Q: What chemical problem does this site pose for a binder?

A: The target, a PTS EIIB type-4 domain-containing protein from unclassified Elusimicrobiota, presents a largely helical surface where greasy side chains lie among charged groups and exposed backbone. A binder has to cover the greasy parts without stranding polar atoms away from water. All structures and outcomes here are computed predictions, not measurements.

Q: The target sequence is: MPIILARIDDRLVHGQVVEGWLRVINAGFIVVVNDAVAGDEMQSALYSISIPPGIKIECLTVRDAVKKFTCGYFEKEKVLVLFSNPSDVLELIKGGARLDSVNVGGLHFSEGKQQIGKGLSVDEQDVTALQEIAKAGVELEGRVLPMDERLNVIELIAKHYKKEN

The starting design, a 91-residue minibinder, is: QELVEEKIRKLFELFRKAARKSPKALERFFEYLERFLESFGIDPEYREMVREALEAYRKNRNPDSPFRALKEVLEKFFRELRRREERRERQ

Backbone model:
């Protein structure tokens, strides 16, 4: 599997990724999986300026990411893949990509979300997707930065998330 | 470095193109850029420069009016990231 880290971060490429994670993992390729970003030339160009030289970057729709990860396009790469939400991760898994673990790195508070940990706020859609990812045998670990304690996201949901009705 | 300068020039070309087609797309980019810089813990001065460039664009509706400020911000930002990387590698 070419994916050496799969991370959910609703800010996608930003300081914690560039100055944190990229310093400790040996990724040669960043793949941003997000339909809106895939169509935004200015945002993707800004990403390209911020990453270290020698690292490739590609912004893909979810559909194109499923295709490329399952057809061997990234076979010889060491990939950091970024998602803005759990539903897109689940779609990639259902499309046939294999993941052992997903880092739930940042889901910021917004209207309708409940905080289950520092920097981790979720709504019912997020919880459903995260639970389905776990059912597929994928670890869900919570860390903002590489040196943080690995938290069990499913346990955080069970402990802190209160279902409506 | 020459690769970064090339990427900034390409971003400039996209910026000019977007400015001719959709002023609102440019405003959204400025707002995004401000938050992006904040995520790196960069000096608030850079964010202020982005806000000033956006306000100048809004007043003049001239696609060239924010270009120098944007270029300056991105160059300063990149130099700061390189400086931080060099410090970390030595430690």
């Amino acid at each position: 599997m070419p994916i050496i880290l799969a991370r959910i971060d609703d800010r996608l490429v930003h300081g914690q990724v560039v100055e944190g994670w990229l310093r400790v993992i040996n990724a040669g390729f960043i793949v941003v999986v997000n339909d809106a970003v895939a169509g935004d030339e200015m945002q993707s160009a800004l990403y390209s300026i911020s990453i270290p030289p020698g690292i490739k970057i590609e912004c893909l729709t979810v559909r194109d990411a499923v295709k490329k990860f399952t057809c061997g396009y990234f076979e010889k790469e060491k990939v950091l893949v970024l998602f803005s939400n759990p539903s897109d991760v689940l779609e990639l898994i259902k499309g046939g990509a294999r993941l052992d673990s997903v880092n739930v790195g940042g889901l910021h508070f917004s209207e309708g979300k409940q905080q289950i940990g520092k920097g981790l706020s979720v709504d019912e859609q997020d919880v459903t997707a995260l639970q389905e990812i776990a059912k597929a045998g994928v670890e869900l670990e919570g860390r903002v930065l590489p040196m943080d304690e690995r938290l069990n996201v499913i346990e955080l949901i069970a402990k802190h998330y209160k279902k409506e009705n | 470095q020459e690769l970064v300068e090339e990427k900034i020039r390409k971003l400039f070309e996209l910026f000019r193109k977007a400015a001719r087609k959709s002023p609102k797309a440019l405003e959204r980019f400025f707002e995004y850029l401000e938050r992006f810089l904040e995520s790196f813990g960069i000096d608030p001065e850079y964010r202020e420069m982005v806000r000033e460039a956006l306000e100048a664009y809004r007043k003049n509706r001239n696609p060239d009016s924010p270009f120098r400020a944007l270029k300056e911000v991105l160059e300063k930002f990149f130099r700061e990231l390189r400086r931080r990387e060099e410090r970390r590698e030595r430690q």

How do they meet?

A: The binder's first two helices lie against the target's Met42, Leu46 and Ile49. The end of helix 2 reaches the target's His14 and Gly15, and arginines on helix 4 pair with its Glu19. This is the first working design, against which mutants are compared until one replaces it.

Q: What happens when the binder's Lys21 goes to Arg?

A: The mutant scores about level with the working design, which stays. Neither side chain makes lasting contact with the target from this spot on helix 1, and the positive charge is preserved.

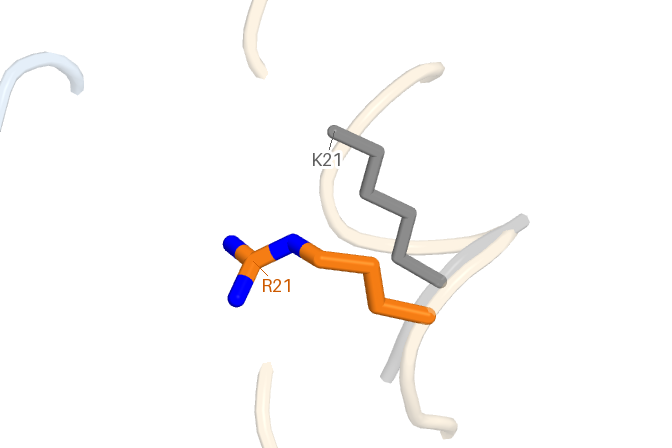
Lys21 to Arg, with no target residue near enough to draw; close-ups show old side chains in gray, new ones in orange and target residues in blue. Each close-up shows one of several predicted models, with close polar atoms joined by dashes; the text follows the consensus of the predictions, so the two can differ.

Q: And Phe40 to Gln, on helix 2?

A: That is a large predicted loss. The phenylalanine rests against the target's His14, Gly15, Val18 and Glu19, whereas the glutamine mutant cannot be placed reliably. A flexible, polar amide is probably a poor substitute for a broad nonpolar ring here.

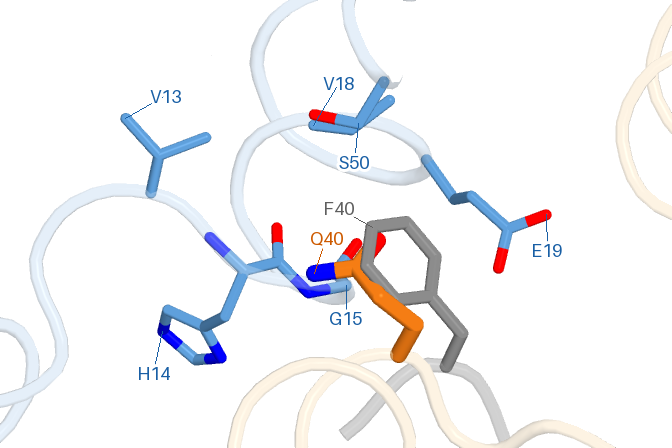
Phe40 to Gln, overlaid on the earlier pose, with the target's His14, Gly15, Val18 and Glu19.

Q: What about Phe29 to Leu, on the same helix?

A: It underperforms in silico. Phenylalanine touches the target's Met42 and Leu46, while leucine reaches only Met42. The binder's Leu11 picks up Leu46, but that apparently does not make up for the missing ring.

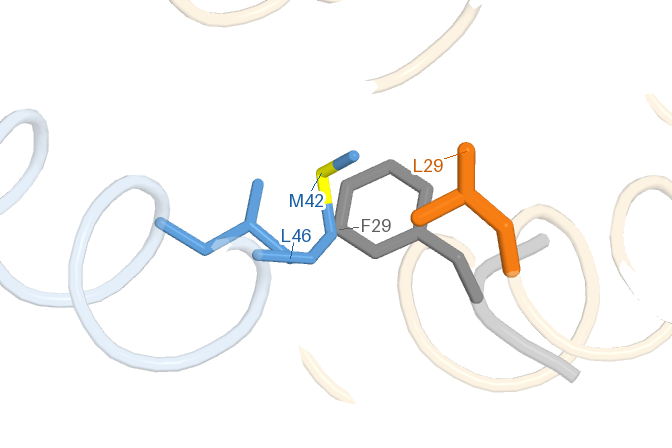
Phe29 to Leu, with the target's Met42 and Leu46.

Q: How do Leu3 to His, Ile8 to Val, Phe36 to Tyr and Phe40 to Leu fare together?

A: They score far below the working design, with no dependable binding arrangement. On helix 1, Leu3 has no lasting target contact and Ile8 only grazes the target's Ile49. Phe36, on helix 2, covers the target's Leu46, Tyr47 and Ser50, so the two phenylalanine mutations are the likelier causes, though neither is isolated.

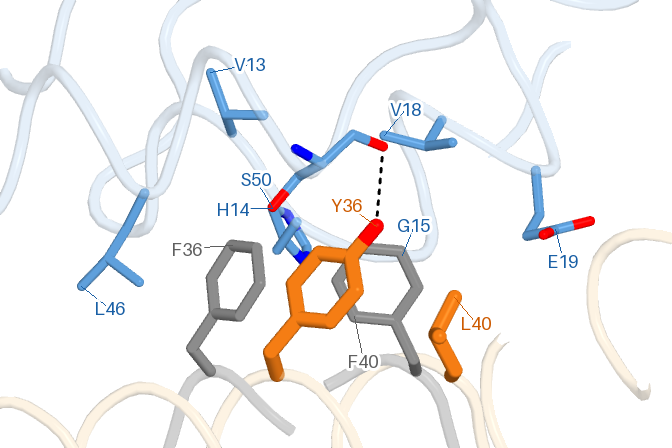
Phe36 to Tyr and Phe40 to Leu, with the target's His14, Val18, Leu46 and Ser50.

Q: And Leu3 to Met, Leu26 to Gln, Phe40 to Leu and Phe77 to Arg?

A: The predicted loss is large, and the binder shifts position. Leu40 merely brushes the target's Gly15 and Ser50. On helix 4, Arg77 forms a salt bridge with the target's Glu19, but the binder's Arg88 loses its own. Position 3 stays out of contact, and position 26 gives up a faint touch on the target's Met42. Losing the ring at 40 may matter, although the effects cannot be separated.

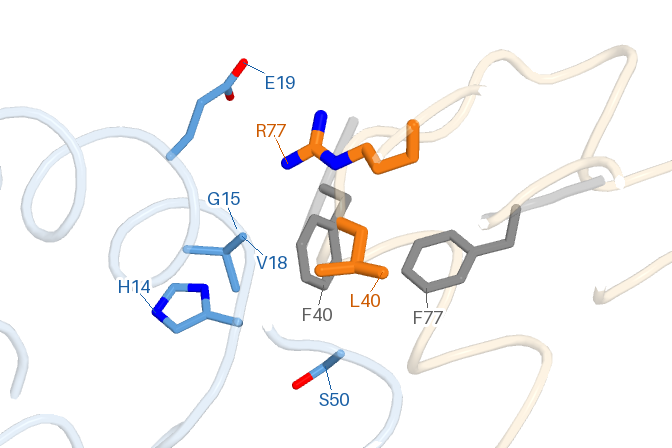
Phe40 to Leu and Phe77 to Arg, with the target's Gly15, Glu19 and Ser50.

Q: What does Ser39 to Gly do, near the end of helix 2?

A: It outperforms the working design in silico and replaces it. Serine leans on the target's His14 and hydrogen-bonds to the backbone of Gly15. Glycine bonds to Gly15 directly, backbone to backbone, suggesting that having no side chain lets the chains fit more snugly. Elsewhere, the binder's Tyr32 gains a hydrogen bond to the target's Asp40, and Leu11 takes over contact with the target's Leu46 from Tyr32 and Leu33.

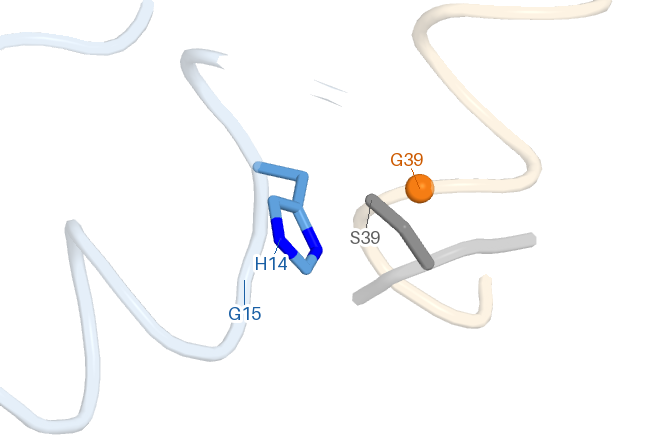
Ser39 to Gly, with the target's His14 and Gly15.

Q: What about Gln1 to Met, at the binder's tip?

A: This mutant scores below the working design. Neither residue settles against the target. The binder's Tyr32 trades its hydrogen bond with the target's Asp40 for one with Tyr47, but the contacts offer no clear explanation for the loss.

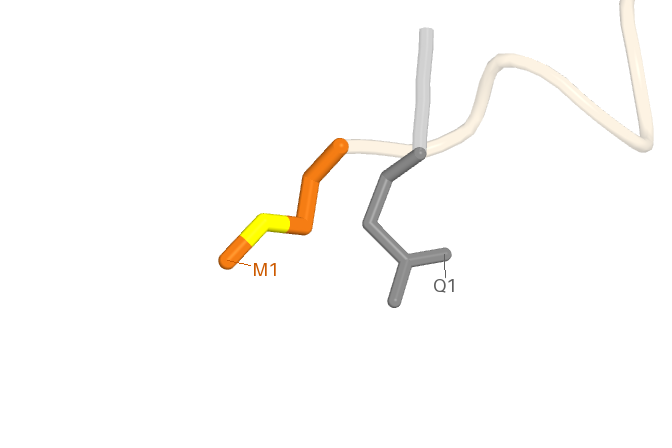
Gln1 to Met, with no target residue near enough to draw.

Q: How do Lys7 to Arg, Tyr32 to Asn, Leu33 to Ile and Arg88 to Ala fare together?

A: They bring a predicted gain, and all four join Gly39 in the working design. On helix 1, Lys7 hydrogen-bonds to the backbone of the target's Ser48. Arginine, whose tip offers more donors, also reaches the backbone of Ile51 and Ile55, while the binder's Val4 comes to rest on the target's Pro53.

On helix 2, Asn32 gives up the bond to the target's Asp40, and both it and Ile33 touch Met42. Ala88 sacrifices a salt bridge with the target's Glu19 but removes a positive charge from beside its Arg23. The wider hydrogen bonding and reduced repulsion are plausible benefits, but the credit belongs to the set.

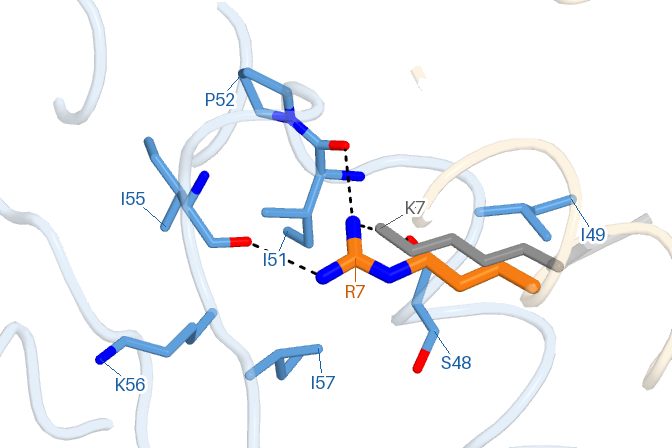
Lys7 to Arg, with the target's Ser48, Ile49, Ile51 and Ile55.

Q: And Leu14 to Ile, on helix 1?

A: It underperforms badly in silico. Both isomers contact the target's Glu41 and Met42, but the binder's Arg7 loses its bond to the target's Ile55, and Val4 leaves Pro53. Isoleucine branches closer to the backbone and may alter how the helix sits, though these modest changes hardly account for so large a drop.

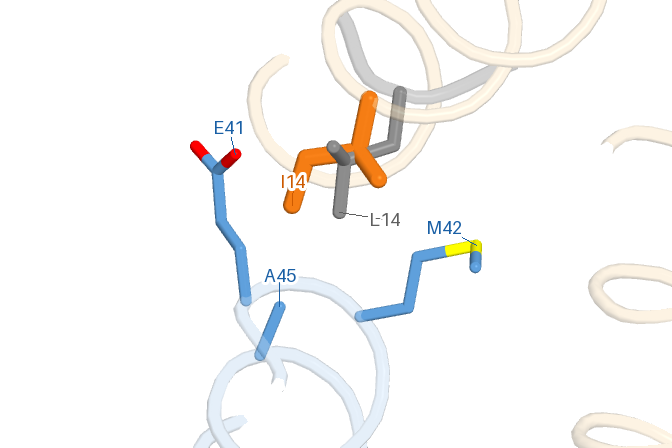
Leu14 to Ile, with the target's Glu41, Met42 and Ala45.

Q: What happens with Arg84 to Gln, on helix 4?

A: The mutant scores far below the working design. Glutamine still touches the target's Glu19 but, being neutral, cannot keep the salt bridge. The binder shifts, and its Arg7 lets go of the target's Ser48. With Arg88 already gone, this charge pair probably anchors that side of the interface.

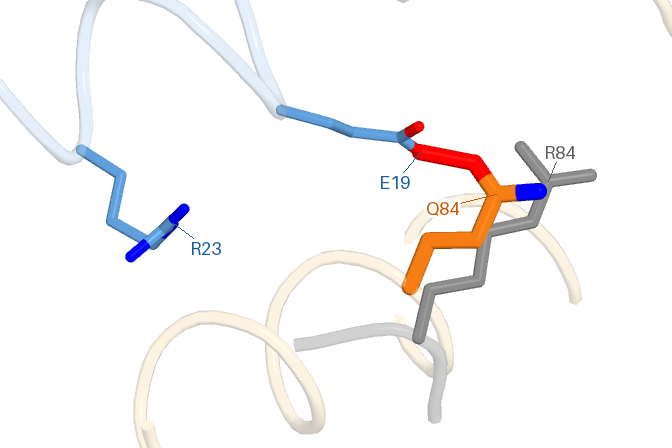
Arg84 to Gln, with the target's Glu19 and Arg23.

Q: What about Leu11 to Tyr, Phe36 to Trp, Phe40 to Ser and Leu81 to Ser?

A: A large predicted loss follows, and the placement on the target becomes uncertain. In the working design, Leu11 and Phe36 share the target's Leu46, Phe40 covers the patch around its Val18, and Leu81 just grazes its Glu19. Larger rings may crowd the first area while serine leaves the second bare, but no single mutation can be blamed.

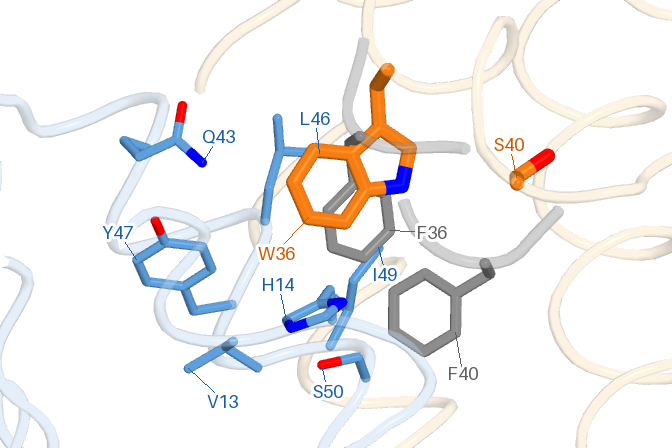
Phe36 to Trp and Phe40 to Ser, overlaid on the earlier pose, with the target's His14, Leu46, Ile49 and Ser50.

Q: And Phe29 to Met?

A: It scores below the working design. Methionine keeps the contact with the target's Met42, but the binder's Asn32 loses its own, and Arg7 releases the target's Ile55. Since leucine also falls short here, the bulk and rigidity of a ring seem to matter beyond greasiness alone.

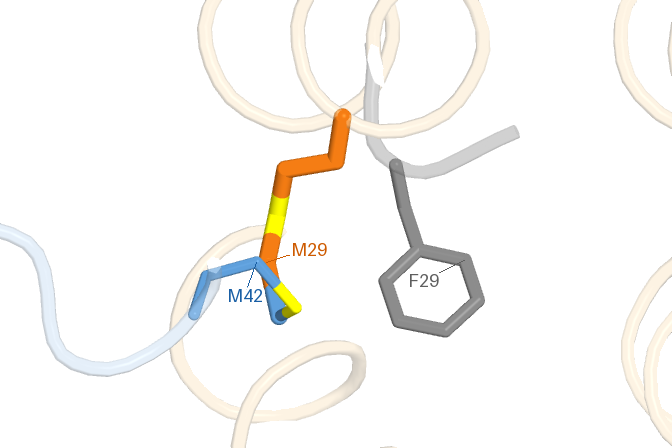
Phe29 to Met, with the target's Met42.

Q: How does Phe36 to Asn fare?

A: In silico, it underperforms by a wide margin. The ring spans the target's Leu46, Ile49 and Ser50, whereas asparagine offers only a hydrogen bond to Ser50. The binder's Arg7 also loses its bonds to the target's Ile51 and Ile55. The new polar contact seems poor compensation for uncovering that greasy surface.

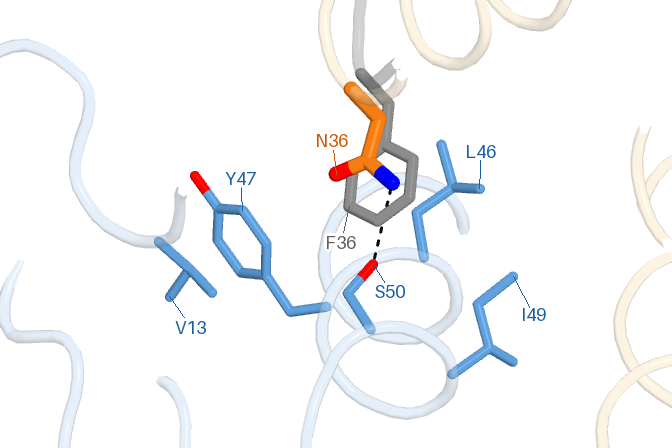
Phe36 to Asn, with the target's Leu46, Ile49 and Ser50.

Q: What does Arg84 to Ile do?

A: The predicted loss is severe. Isoleucine cannot form arginine's salt bridge with the target's Glu19, and no trustworthy pose emerges. Polar and greasy replacements both fare badly, which points to the positive charge as the important feature.

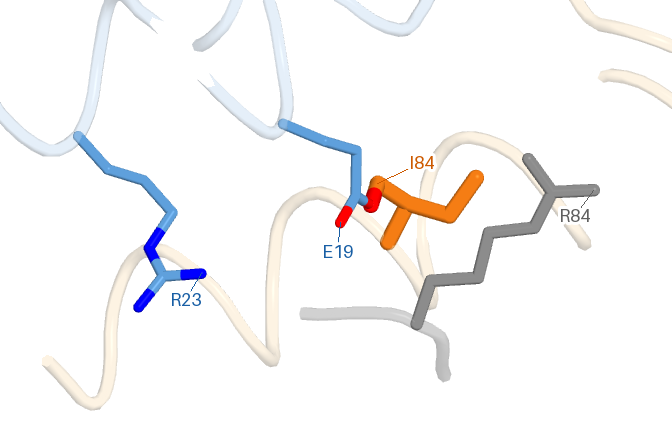
Arg84 to Ile, with the target's Glu19 and Arg23.

Q: And Gly39 to Asp?

A: It scores well below the working design. The backbone hydrogen bond to the target's Gly15 disappears, and aspartate only skims Arg11, His14 and Gly15, forming no salt bridge. Together with the serine comparison, this suggests there is little room for a side chain.

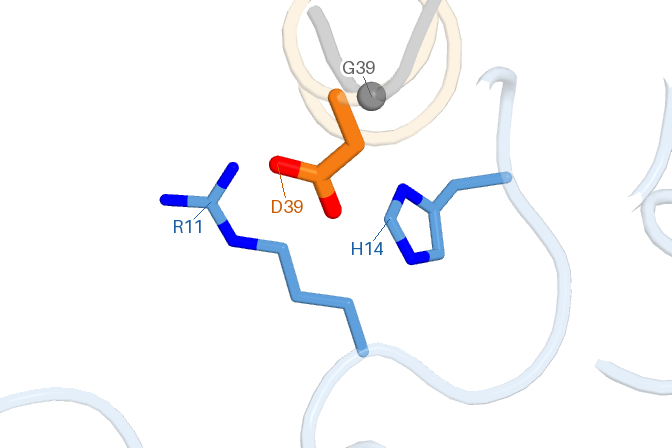
Gly39 to Asp, with the target's Arg11 and His14.

Q: Which design comes out best overall?

A: The one carrying Lys7 to Arg, Tyr32 to Asn, Leu33 to Ile, Ser39 to Gly and Arg88 to Ala. It scores far above the start, and its interface is predicted with confidence.

Its sequence is: QELVEERIRKLFELFRKAARKSPKALERFFENIERFLEGFGIDPEYREMVREALEAYRKNRNPDSPFRALKEVLEKFFRELRRREERAERQ

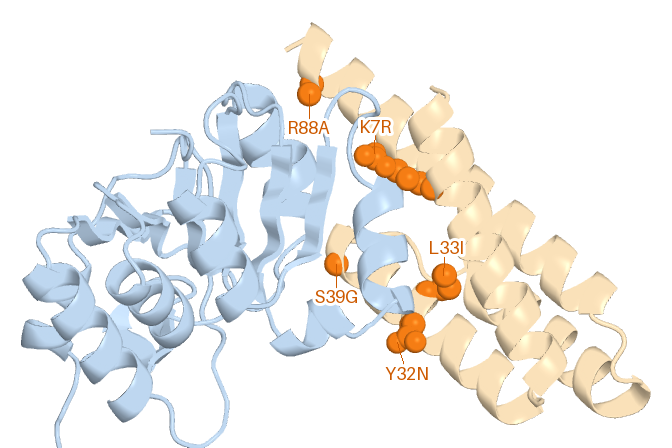
The final complex, with the target pale blue, the binder pale orange and side chains that differ from the start as orange spheres.

Q: So what does this target want from a binder?

A: The predictions favor phenylalanines at binder positions 29, 36 and 40, covering the target's Met42, its Leu46 and Ile49, and the patch from His14 to Val18, respectively. They also favor leucine at 14 beside the target's Met42, glycine at 39 against the Gly15 backbone, and arginine at 84 paired with Glu19. Arginine at 7 appears to suit the target's backbone at Ser48, Ile51 and Ile55, though its support comes only from a combined mutant.

They argue against smaller or polar replacements for those rings, isoleucine at 14, a side chain at 39, and a neutral residue at 84.